Reading the interface of a minibinder for heat shock protein 15

The starting design is a helical minibinder of 74 residues, modelled with its second and third helices against heat shock protein 15 from Pseudomonadota.

Target sequence: MSEPVRIDKWLWAARFYKTRSIAAHAVSGGKVQLNGDRVKPSRTVRVGDSLEINRNGLSWQIEVLILSARRGPASVAQALYQESEESVRKREAVTEQFRLASASTPRPQGKPDKKSRRQLRSLKW

Starting design: SEMEKIWRIYEKLEGMDKEEFYDALAEIMSRIIKMGYPKIIMRYLDAVEDALDAGDFERARELIRELIEEVEAQ

This is the structural model for those sequences.
Amino acid sequence: MSEPVRIDKWLWAARFYKTRSIAAHAVSGGKVQLNGDRVKPSRTVRVGDSLEINRNGLSWQIEVLILSARRGPASVAQALYQESEESVRKREAVTEQFRLASASTPRPQGKPDKKSRRQLRSLKW
Amino acid sequence: SEMEKIWRIYEKLEGMDKEEFYDALAEIMSRIIKMGYPKIIMRYLDAVEDALDAGDFERARELIRELIEEVEAQ
């Protein structure tokens, strides 16, 4: 039973998005690339496919290891894919960059507008 | 050997609660994937999860044993 699995359902099963609808929206919005290409949410995935997932200014580069249409607990979901070492390093570098910037920016009055703070928060995730 | 490690995890499944069982399942899966047999996992995973959701730990263990035996026969 190696049934095809839609990318939006797989992303939900792997716990990258809380609901299938959110996953489908992210795919339609270009936040997810399959083997370097933007795809529709109905596109099926295969073992060995590469996904780039962009959320909140951060990027995951992963390889699909197991096809599943079932959202199990986090431990099983994490076994469905392998994140590249470069992807982990890049995400950690961005997170550290924002931690350091936050620690060195004391602004009690005359603070930046909401837009500036939202941009900074969205990169932190 | 990897098979010996997998069988040791399997032997501990008896007596695990559901959360522990899922963690052990994920570890078994990860080791089998490293051995190059993700397709074998895909044949069993839905049925194992169905058994666990139904509280049928004996059936889940039986399915995992069959999974491991199929990997071992490669």
């Amino acid at each position: 039973m190696s049934e095809p699995v839609r990318i939006d359902k797989w992303l939900w099963a792997a716990r990258f998005y809380k609901t299938r609808s959110i996953a489908a929206h992210a795919v339609s919005g270009g936040k997810v690339q399959l083997n370097g290409d933007r795809v529709k949410p109905s596109r099926t995935v295969r073992v060995g496919d590469s996904l780039e997932i962009n959320r909140n200014g951060l990027s995951w580069q992963i390889e699909v290891l197991i096809l599943s249409a079932r959202r199990g607990p986090a431990s099983v979901a994490q076994a469905l894919y392998q994140e590249s070492e470069e992807s982990v390093r890049k995400r950690e570098a961005v997170t550290e960059q924002f931690r350091l910037a936050s620690a060195s920016t004391p602004r009690p009055q005359g603070k930046p507008d909401k837009k500036s703070r939202r941009q900074l928060r969205s990169l932190k995730w | 050997s990897e098979m010996e490690k997998i069988w040791r995890i399997y032997e501990k499944l008896e007596g695990m609660d559901k959360e522990e069982f899922y963690d052990a399942l994920a570890e078994i899966m990860s080791r089998i994937i490293k051995m190059g047999y993700p397709k074998i996992i895909m044949r069993y995973l839905d049925a194992v999860e169905d058994a666990l959701d139904a509280g049928d730990f004996e059936r889940a263990r039986e399915l995992i044993r069959e999974l491991i035996e199929e990997v071992e026969a490669q």

On the binder's helix 2, Tyr22 rests on target Pro73 and Val76, Met29 on Val76, Ala26 on Ser75, and Ile33 on Leu65 and Ile66, while Asp23 hydrogen bonds to Ser75. On helix 3, Ile41 meets target Ile66, and Met42 covers Val47, Ile66 and Leu67. Farther along, binder Glu49, Asp50 and Asp53 form salt bridges with target Arg70. Of these target residues, Ser75 and Val76 belong to a helix and the rest lie in loops.

All structures and outcomes here come from computed models judged at the interface, with nothing measured. Each round makes one or more substitutions in the working design, the best so far, and is compared with it.

What does P38A do in helix 3? Predicted affinity falls sharply. Binder Pro38 only grazes target Val47, Leu65 and Ile66, yet the alanine variant cannot be placed reliably on the target. Proline restricts the backbone, so its value may lie in shaping this end of the helix.

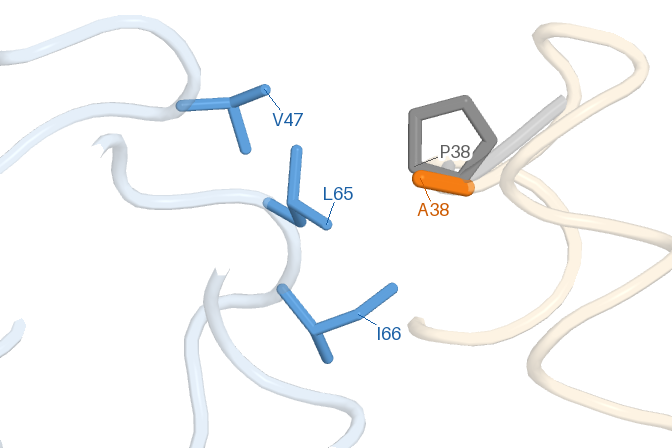
P38A overlaid on the earlier pose, with the old side chain gray, the new one orange, and target Val47, Leu65 and Ile66 blue. Here and below, any dashes link polar atoms that lie close in one sampled model; the discussion ignores those that don't recur across predictions.

How does I64L fare in helix 4? It scores far below the working design. Binder Ile64 has no consistent contact with the target, and the leucine variant's placement is uncertain, so contacts do not explain the result. Altered packing within the binder is one possibility.

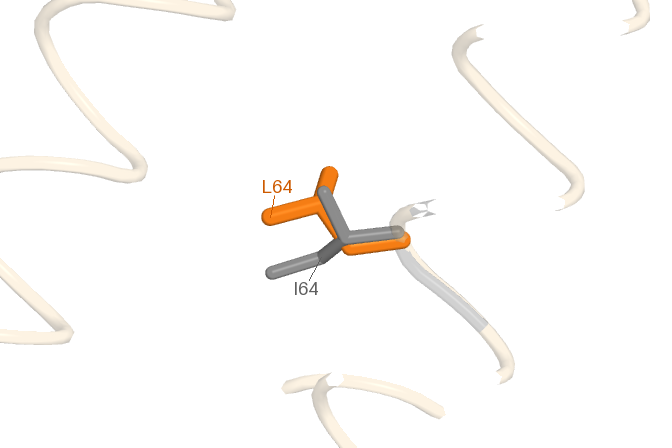
I64L overlaid on the earlier pose, with no target residue near enough to draw.

What follows from Y22E in helix 2? The variant is expected to be a much weaker binder. Tyrosine lies against target Pro73 and Val76, whereas with glutamate no dependable binding mode emerges. A charged carboxylate is probably a poor replacement for a broad ring on these nonpolar residues.

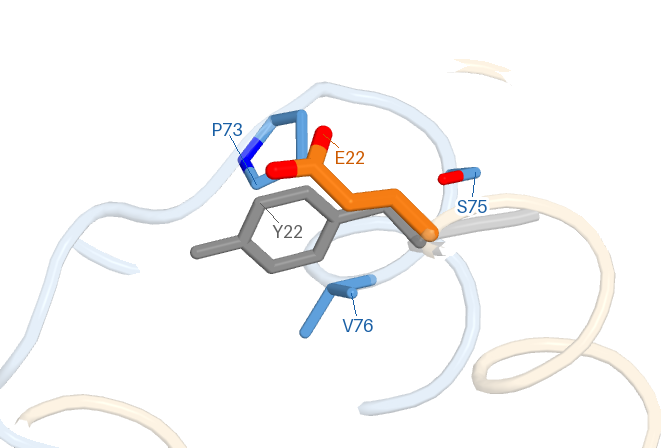
Y22E superimposed on the earlier pose, beside target Pro73, Ser75 and Val76.

What about P38L? It underperforms by a wide margin in silico. Leucine offers more hydrocarbon to target Val47, Leu65 and Ile66, which proline merely brushes, but the model finds no convincing complex. Nonpolar surface alone seems insufficient here.

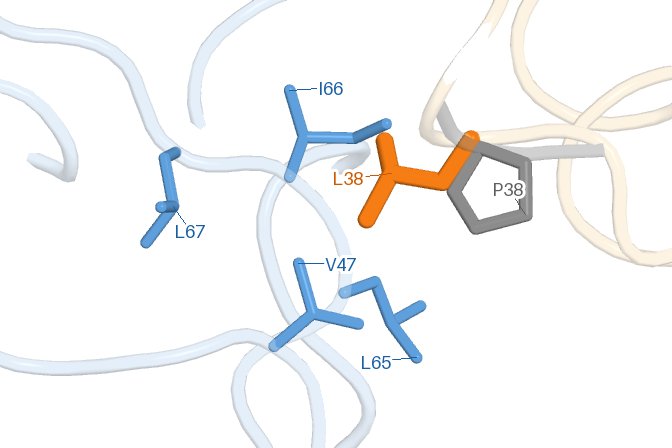
P38L on the earlier pose, near target Val47, Leu65, Ile66 and Leu67.

And an aromatic ring at that position, P38F? Predicted affinity drops steeply, and proline's light contacts give way to an uncertain placement. Small, branched and aromatic replacements all lose, which suggests that proline's backbone geometry matters more than side chain size.

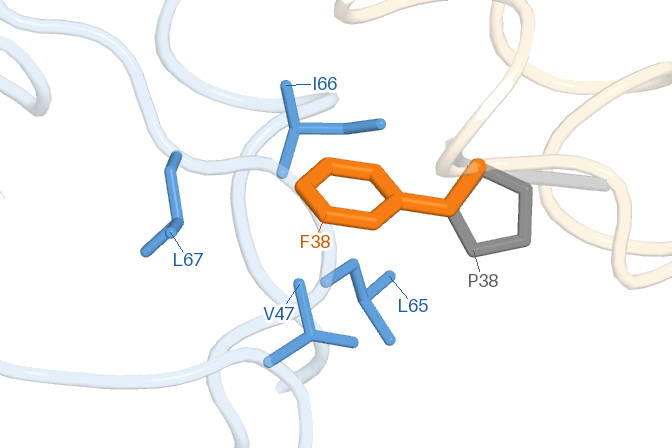
P38F on the earlier pose, with target Val47, Leu65, Ile66 and Leu67.

How does D23N+A26L+L45F compare? It scores far lower. In the working design, binder Asp23 and Ala26 meet target Ser75, and binder Leu45 lightly touches target Ile66 and Leu80. The variant has no trustworthy docked arrangement. Larger side chains may crowd the interface, but their effects cannot be separated from each other or from the lost charge.

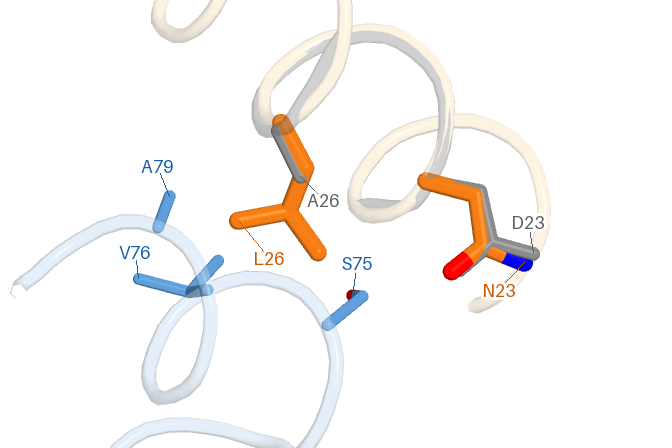
A26L and D23N overlaid on the earlier pose, near target Ser75, Val76 and Ala79.

What happens with M29W in helix 2? A much weaker binder is predicted. Methionine sits against target Val76, while the tryptophan variant's contacts cannot be established. A flexible chain may fit a space that a large, rigid ring cannot.

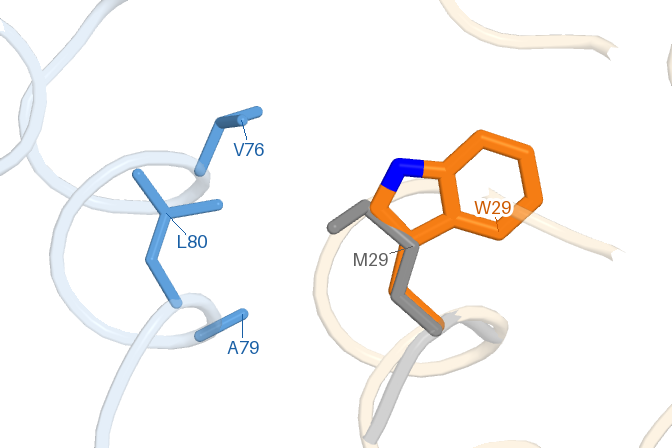
M29W superimposed on the earlier pose, beside target Val76, Ala79 and Leu80.

What is the effect of I41V in helix 3? Predicted affinity falls a long way. Binder Ile41 presses against target Ile66, and with valine the complex is no longer well defined. Valine keeps the branching but is a carbon shorter, so reach may matter.

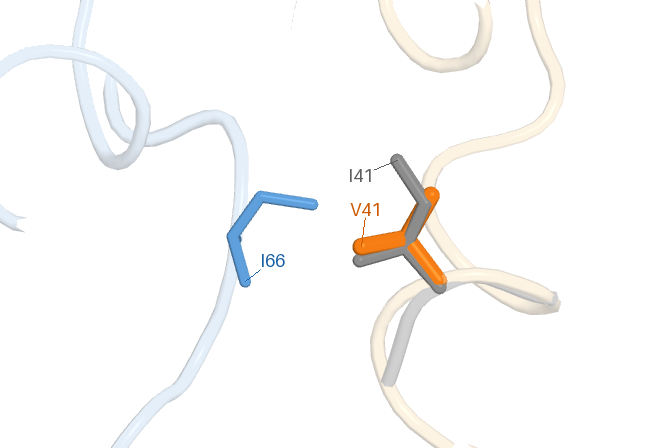
I41V on the earlier pose, next to target Ile66.

Where does Y22M land? It scores far below the working design. Tyrosine's contacts with target Pro73 and Val76 have no reliable counterpart in the variant. Since nonpolar methionine loses as glutamate does, the ring's shape is plausibly important.

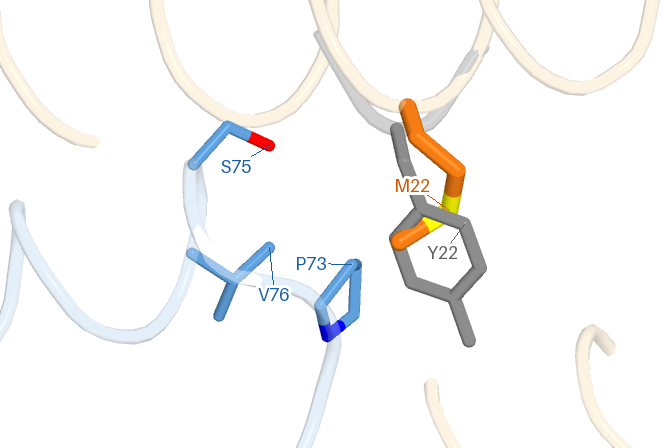
Y22M overlaid on the earlier pose, with target Pro73, Ser75 and Val76.

What comes of E19D+D50E+E69R? Predicted affinity rises sharply, and all three substitutions enter the working design. Binder positions 19, in helix 2, and 69, in helix 4, make no consistent target contact before or after. At position 50, the salt bridge to target Arg70 becomes a glancing touch. Binder Glu49 also loses its bridge to that arginine, while binder Asp46 gains one.

The new pairing may suit Arg70 better, or the distant substitutions may help through overall charge or helix stability. The contacts do not settle this, and no single substitution can take the credit.

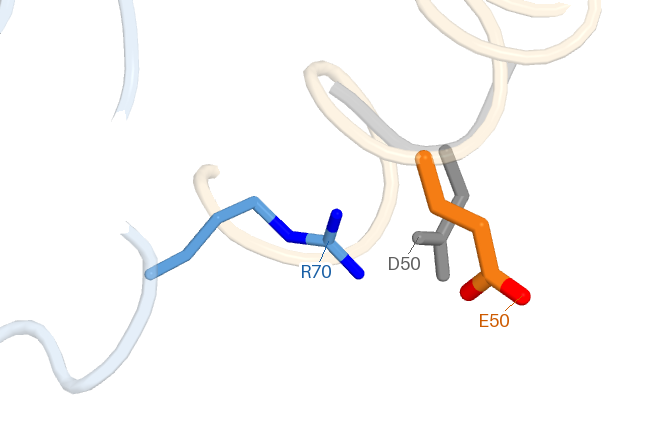
D50E beside target Arg70.

What does I33D do in helix 2? It greatly underperforms the new working design in silico. Isoleucine lies on target Leu65 and Ile66, and the aspartate variant finds no secure placement. Burying a charge against these hydrocarbon side chains would probably cost it its surrounding water without supplying a partner.

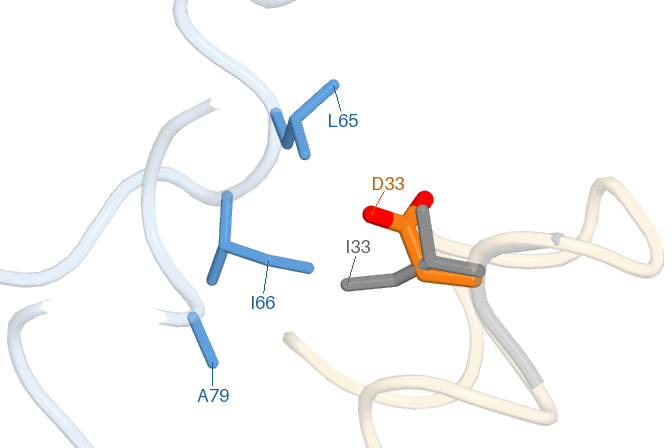
I33D on the earlier pose, near target Leu65, Ile66 and Ala79.

How does L45I+E49D+D53E fare in helix 3? It is expected to bind much more weakly. Beforehand, binder Leu45 skims target Ile66, Ser68, Val76 and Leu80, while binder Glu49 lies along target Arg70 and Asp53 forms a salt bridge with it. Afterward, the binding mode is unresolved. Each substitution preserves chemical class, which points to length or branching, though at which position is unknown.

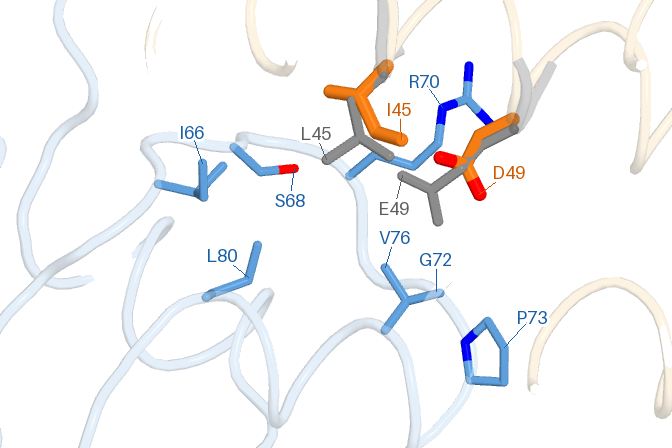
E49D and L45I on the earlier pose, with target residues including Ile66, Ser68, Arg70, Val76 and Leu80.

What about D53Y alone? The variant scores far below the working design. Tyrosine cannot reproduce the salt bridge from binder Asp53 to target Arg70, and the model yields no credible complex. A short acidic side chain appears to suit this spot, a reading that also fits the previous round.

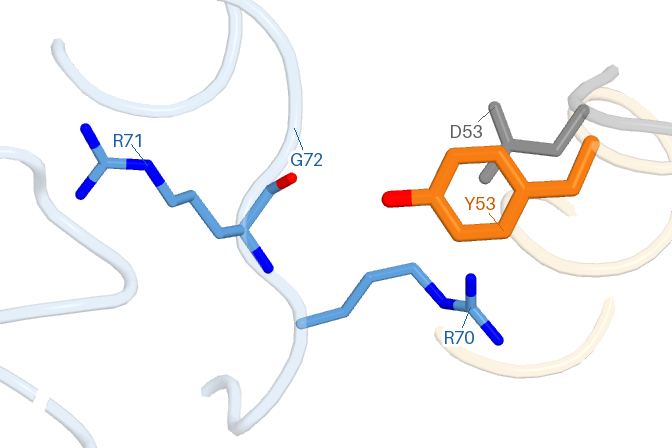
D53Y overlaid on the earlier pose, beside target Arg70, Arg71 and Gly72.

How does the design respond to I41F? Predicted affinity falls steeply. Isoleucine's contact with target Ile66 is replaced by an uncertain arrangement. With smaller valine and larger phenylalanine both losing, binder position 41 seems to need a close match of shape.

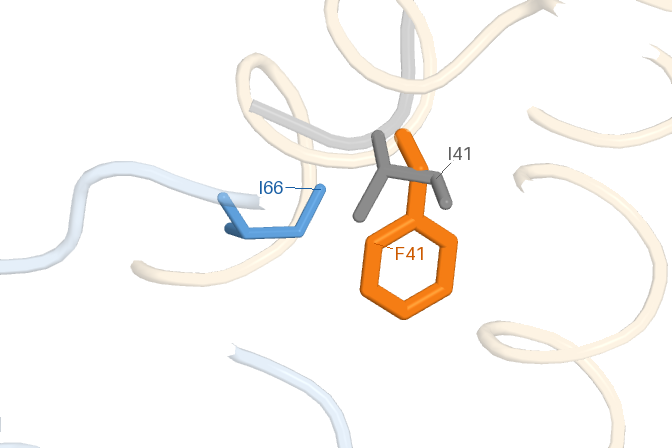
I41F superimposed on the earlier pose, next to target Ile66.

What results from Y22V+A26M+D46Y? It underperforms heavily in silico. The substitutions remove the ring on target Pro73 and Val76, enlarge the side chain facing target Ser75, and take away an acid paired with target Arg70. Any of these could be costly, and the variant's position is too uncertain to tell which.

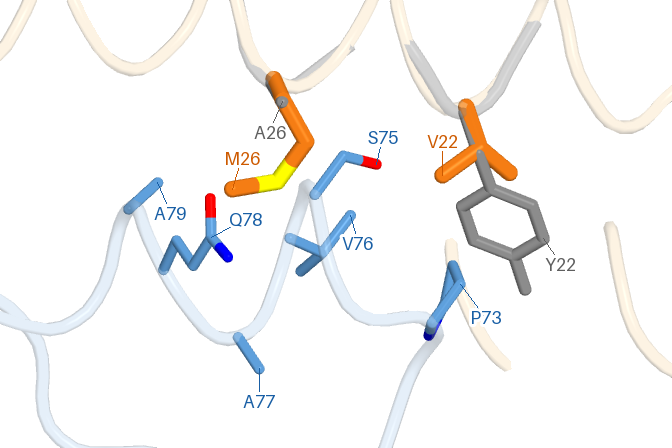
A26M and Y22V on the earlier pose, with target residues including Pro73, Ser75, Val76 and Ala79.

What does M42S do in helix 3? It scores above the working design and is carried forward. Methionine spreads over target Val47, Ile66 and Leu67, whereas serine keeps only the Leu67 contact and adds a hydrogen bond to that residue's backbone. Loops often leave backbone groups free for a small polar partner.

Elsewhere, binder Ile33 gains packing against target Ala79, Pro38 against Leu65, and Leu45 against Val76. Binder Asp23 loses its hydrogen bond to target Ser75, and Asp46 its salt bridge to Arg70. The smaller residue may let the helices settle into a fit that outweighs those losses.

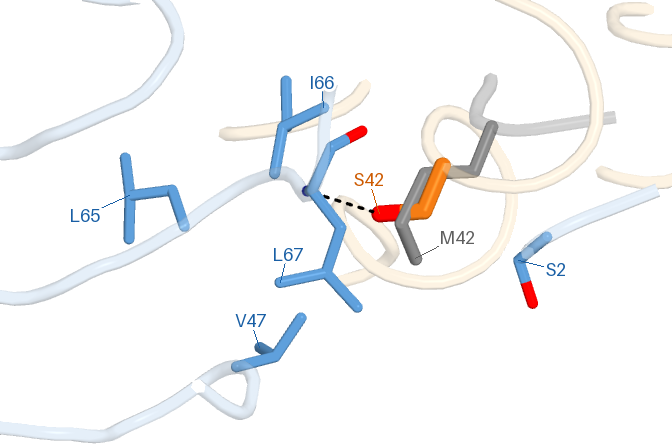
M42S with target Ser2, Val47, Leu65, Ile66 and Leu67.

How does I41V behave with serine now next door? The variant is expected to be a far weaker binder. Ile41 still rests on target Ile66 in the working design, and shortening it again leaves the complex poorly defined. The same result in two backgrounds strengthens the case that isoleucine's extra reach matters.

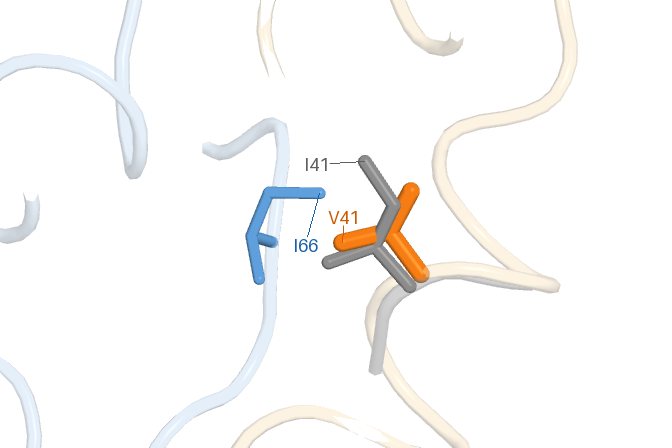
I41V beside target Ile66.

What happens with S42E+E49Y+E50D? Predicted affinity falls sharply. Binder Glu42 keeps the contact and backbone hydrogen bond with target Leu67, touches Ile66 and hydrogen bonds to target Ser2. Binder Tyr49 lies on target Arg70, Gly72 and Val76 but lacks the hydrogen bond that Glu49 now makes to the Gly72 backbone. Binder Asp50 turns simple packing on Arg70 back into a salt bridge.

Binder Asp23 also regains its bond to target Ser75, and Met29 reaches Ala79. However, binder Pro38 loses its packing on target Leu65, and Asp46 loses both its hydrogen bond and its packing with Ser68. Those losses may outweigh the gains, though the substitutions cannot be judged separately. New contacts do not by themselves make a better design.

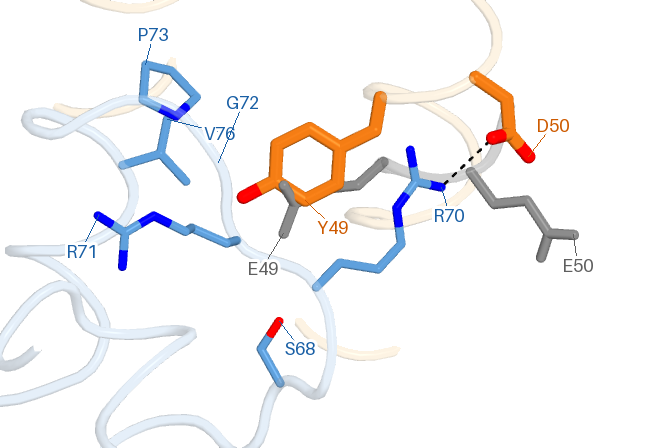
E49Y and E50D with target residues including Ser68, Arg70, Gly72 and Val76.

What is the effect of E49M? It outperforms the working design in silico and is kept. Glutamate lies along target Arg70 and hydrogen bonds to the backbone of Gly72, while methionine retains only the packing on Arg70. Arginine has a hydrocarbon stem beneath its charged tip, and methionine may cover that stem without the cost of partly burying an acid.

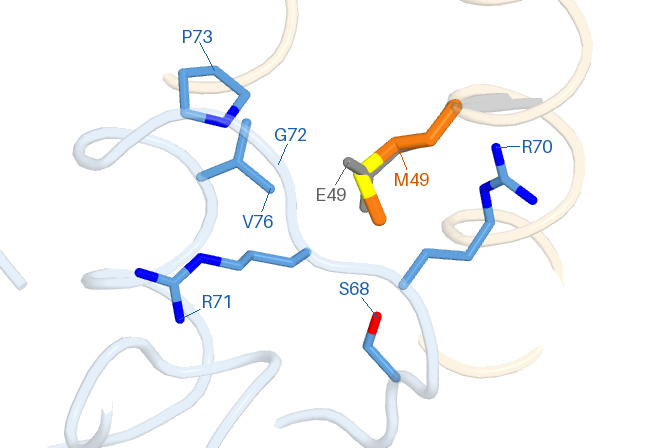
E49M with target residues including Arg70, Gly72, Pro73 and Val76.

The best design overall carries E19D+M42S+E49M+D50E+E69R. It scores far above the starting design, and its interface is predicted with confidence.

Final design: SEMEKIWRIYEKLEGMDKDEFYDALAEIMSRIIKMGYPKIISRYLDAVMEALDAGDFERARELIRELIREVEAQ

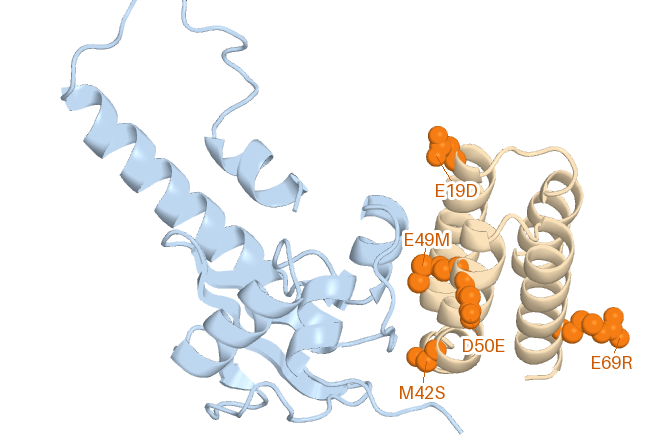
The final complex, with the target pale blue, the binder pale orange, and side chains that differ from the start as orange spheres.

Against this target, the predictions favor closely fitted nonpolar side chains over the patch around Ile66 and Val76. On binder helix 2, that means the Tyr22 ring on target Pro73 and Val76, flexible Met29 on Val76, and Ile33 on Ile66 and Ala79. Small Ala26 stays against target Ser75, though its replacements are tested only in combination. On helix 3, they favor Pro38 by target Leu65 and Ile41 on Ile66, with Leu45 retained on Val76 and a small hydrogen bonding serine at position 42 facing the Leu67 backbone.

Around target Arg70, the predictions favor a mixture of charge and packing. Binder Asp53 supplies the salt bridge, Met49 and Glu50 lie against the arginine, and Asp46 touches it while hydrogen bonding to target Ser68 and the Ala69 backbone. They disfavor acids at binder positions 22 and 33, bulky rings at 29, 38, 41 and 53, replacing Pro38 or the Tyr22 ring, and even a small trim of Ile41. They also favor leaving binder Ile64 alone despite its distance from the target, and give no support to surrounding Arg70 with as many salt bridges as possible.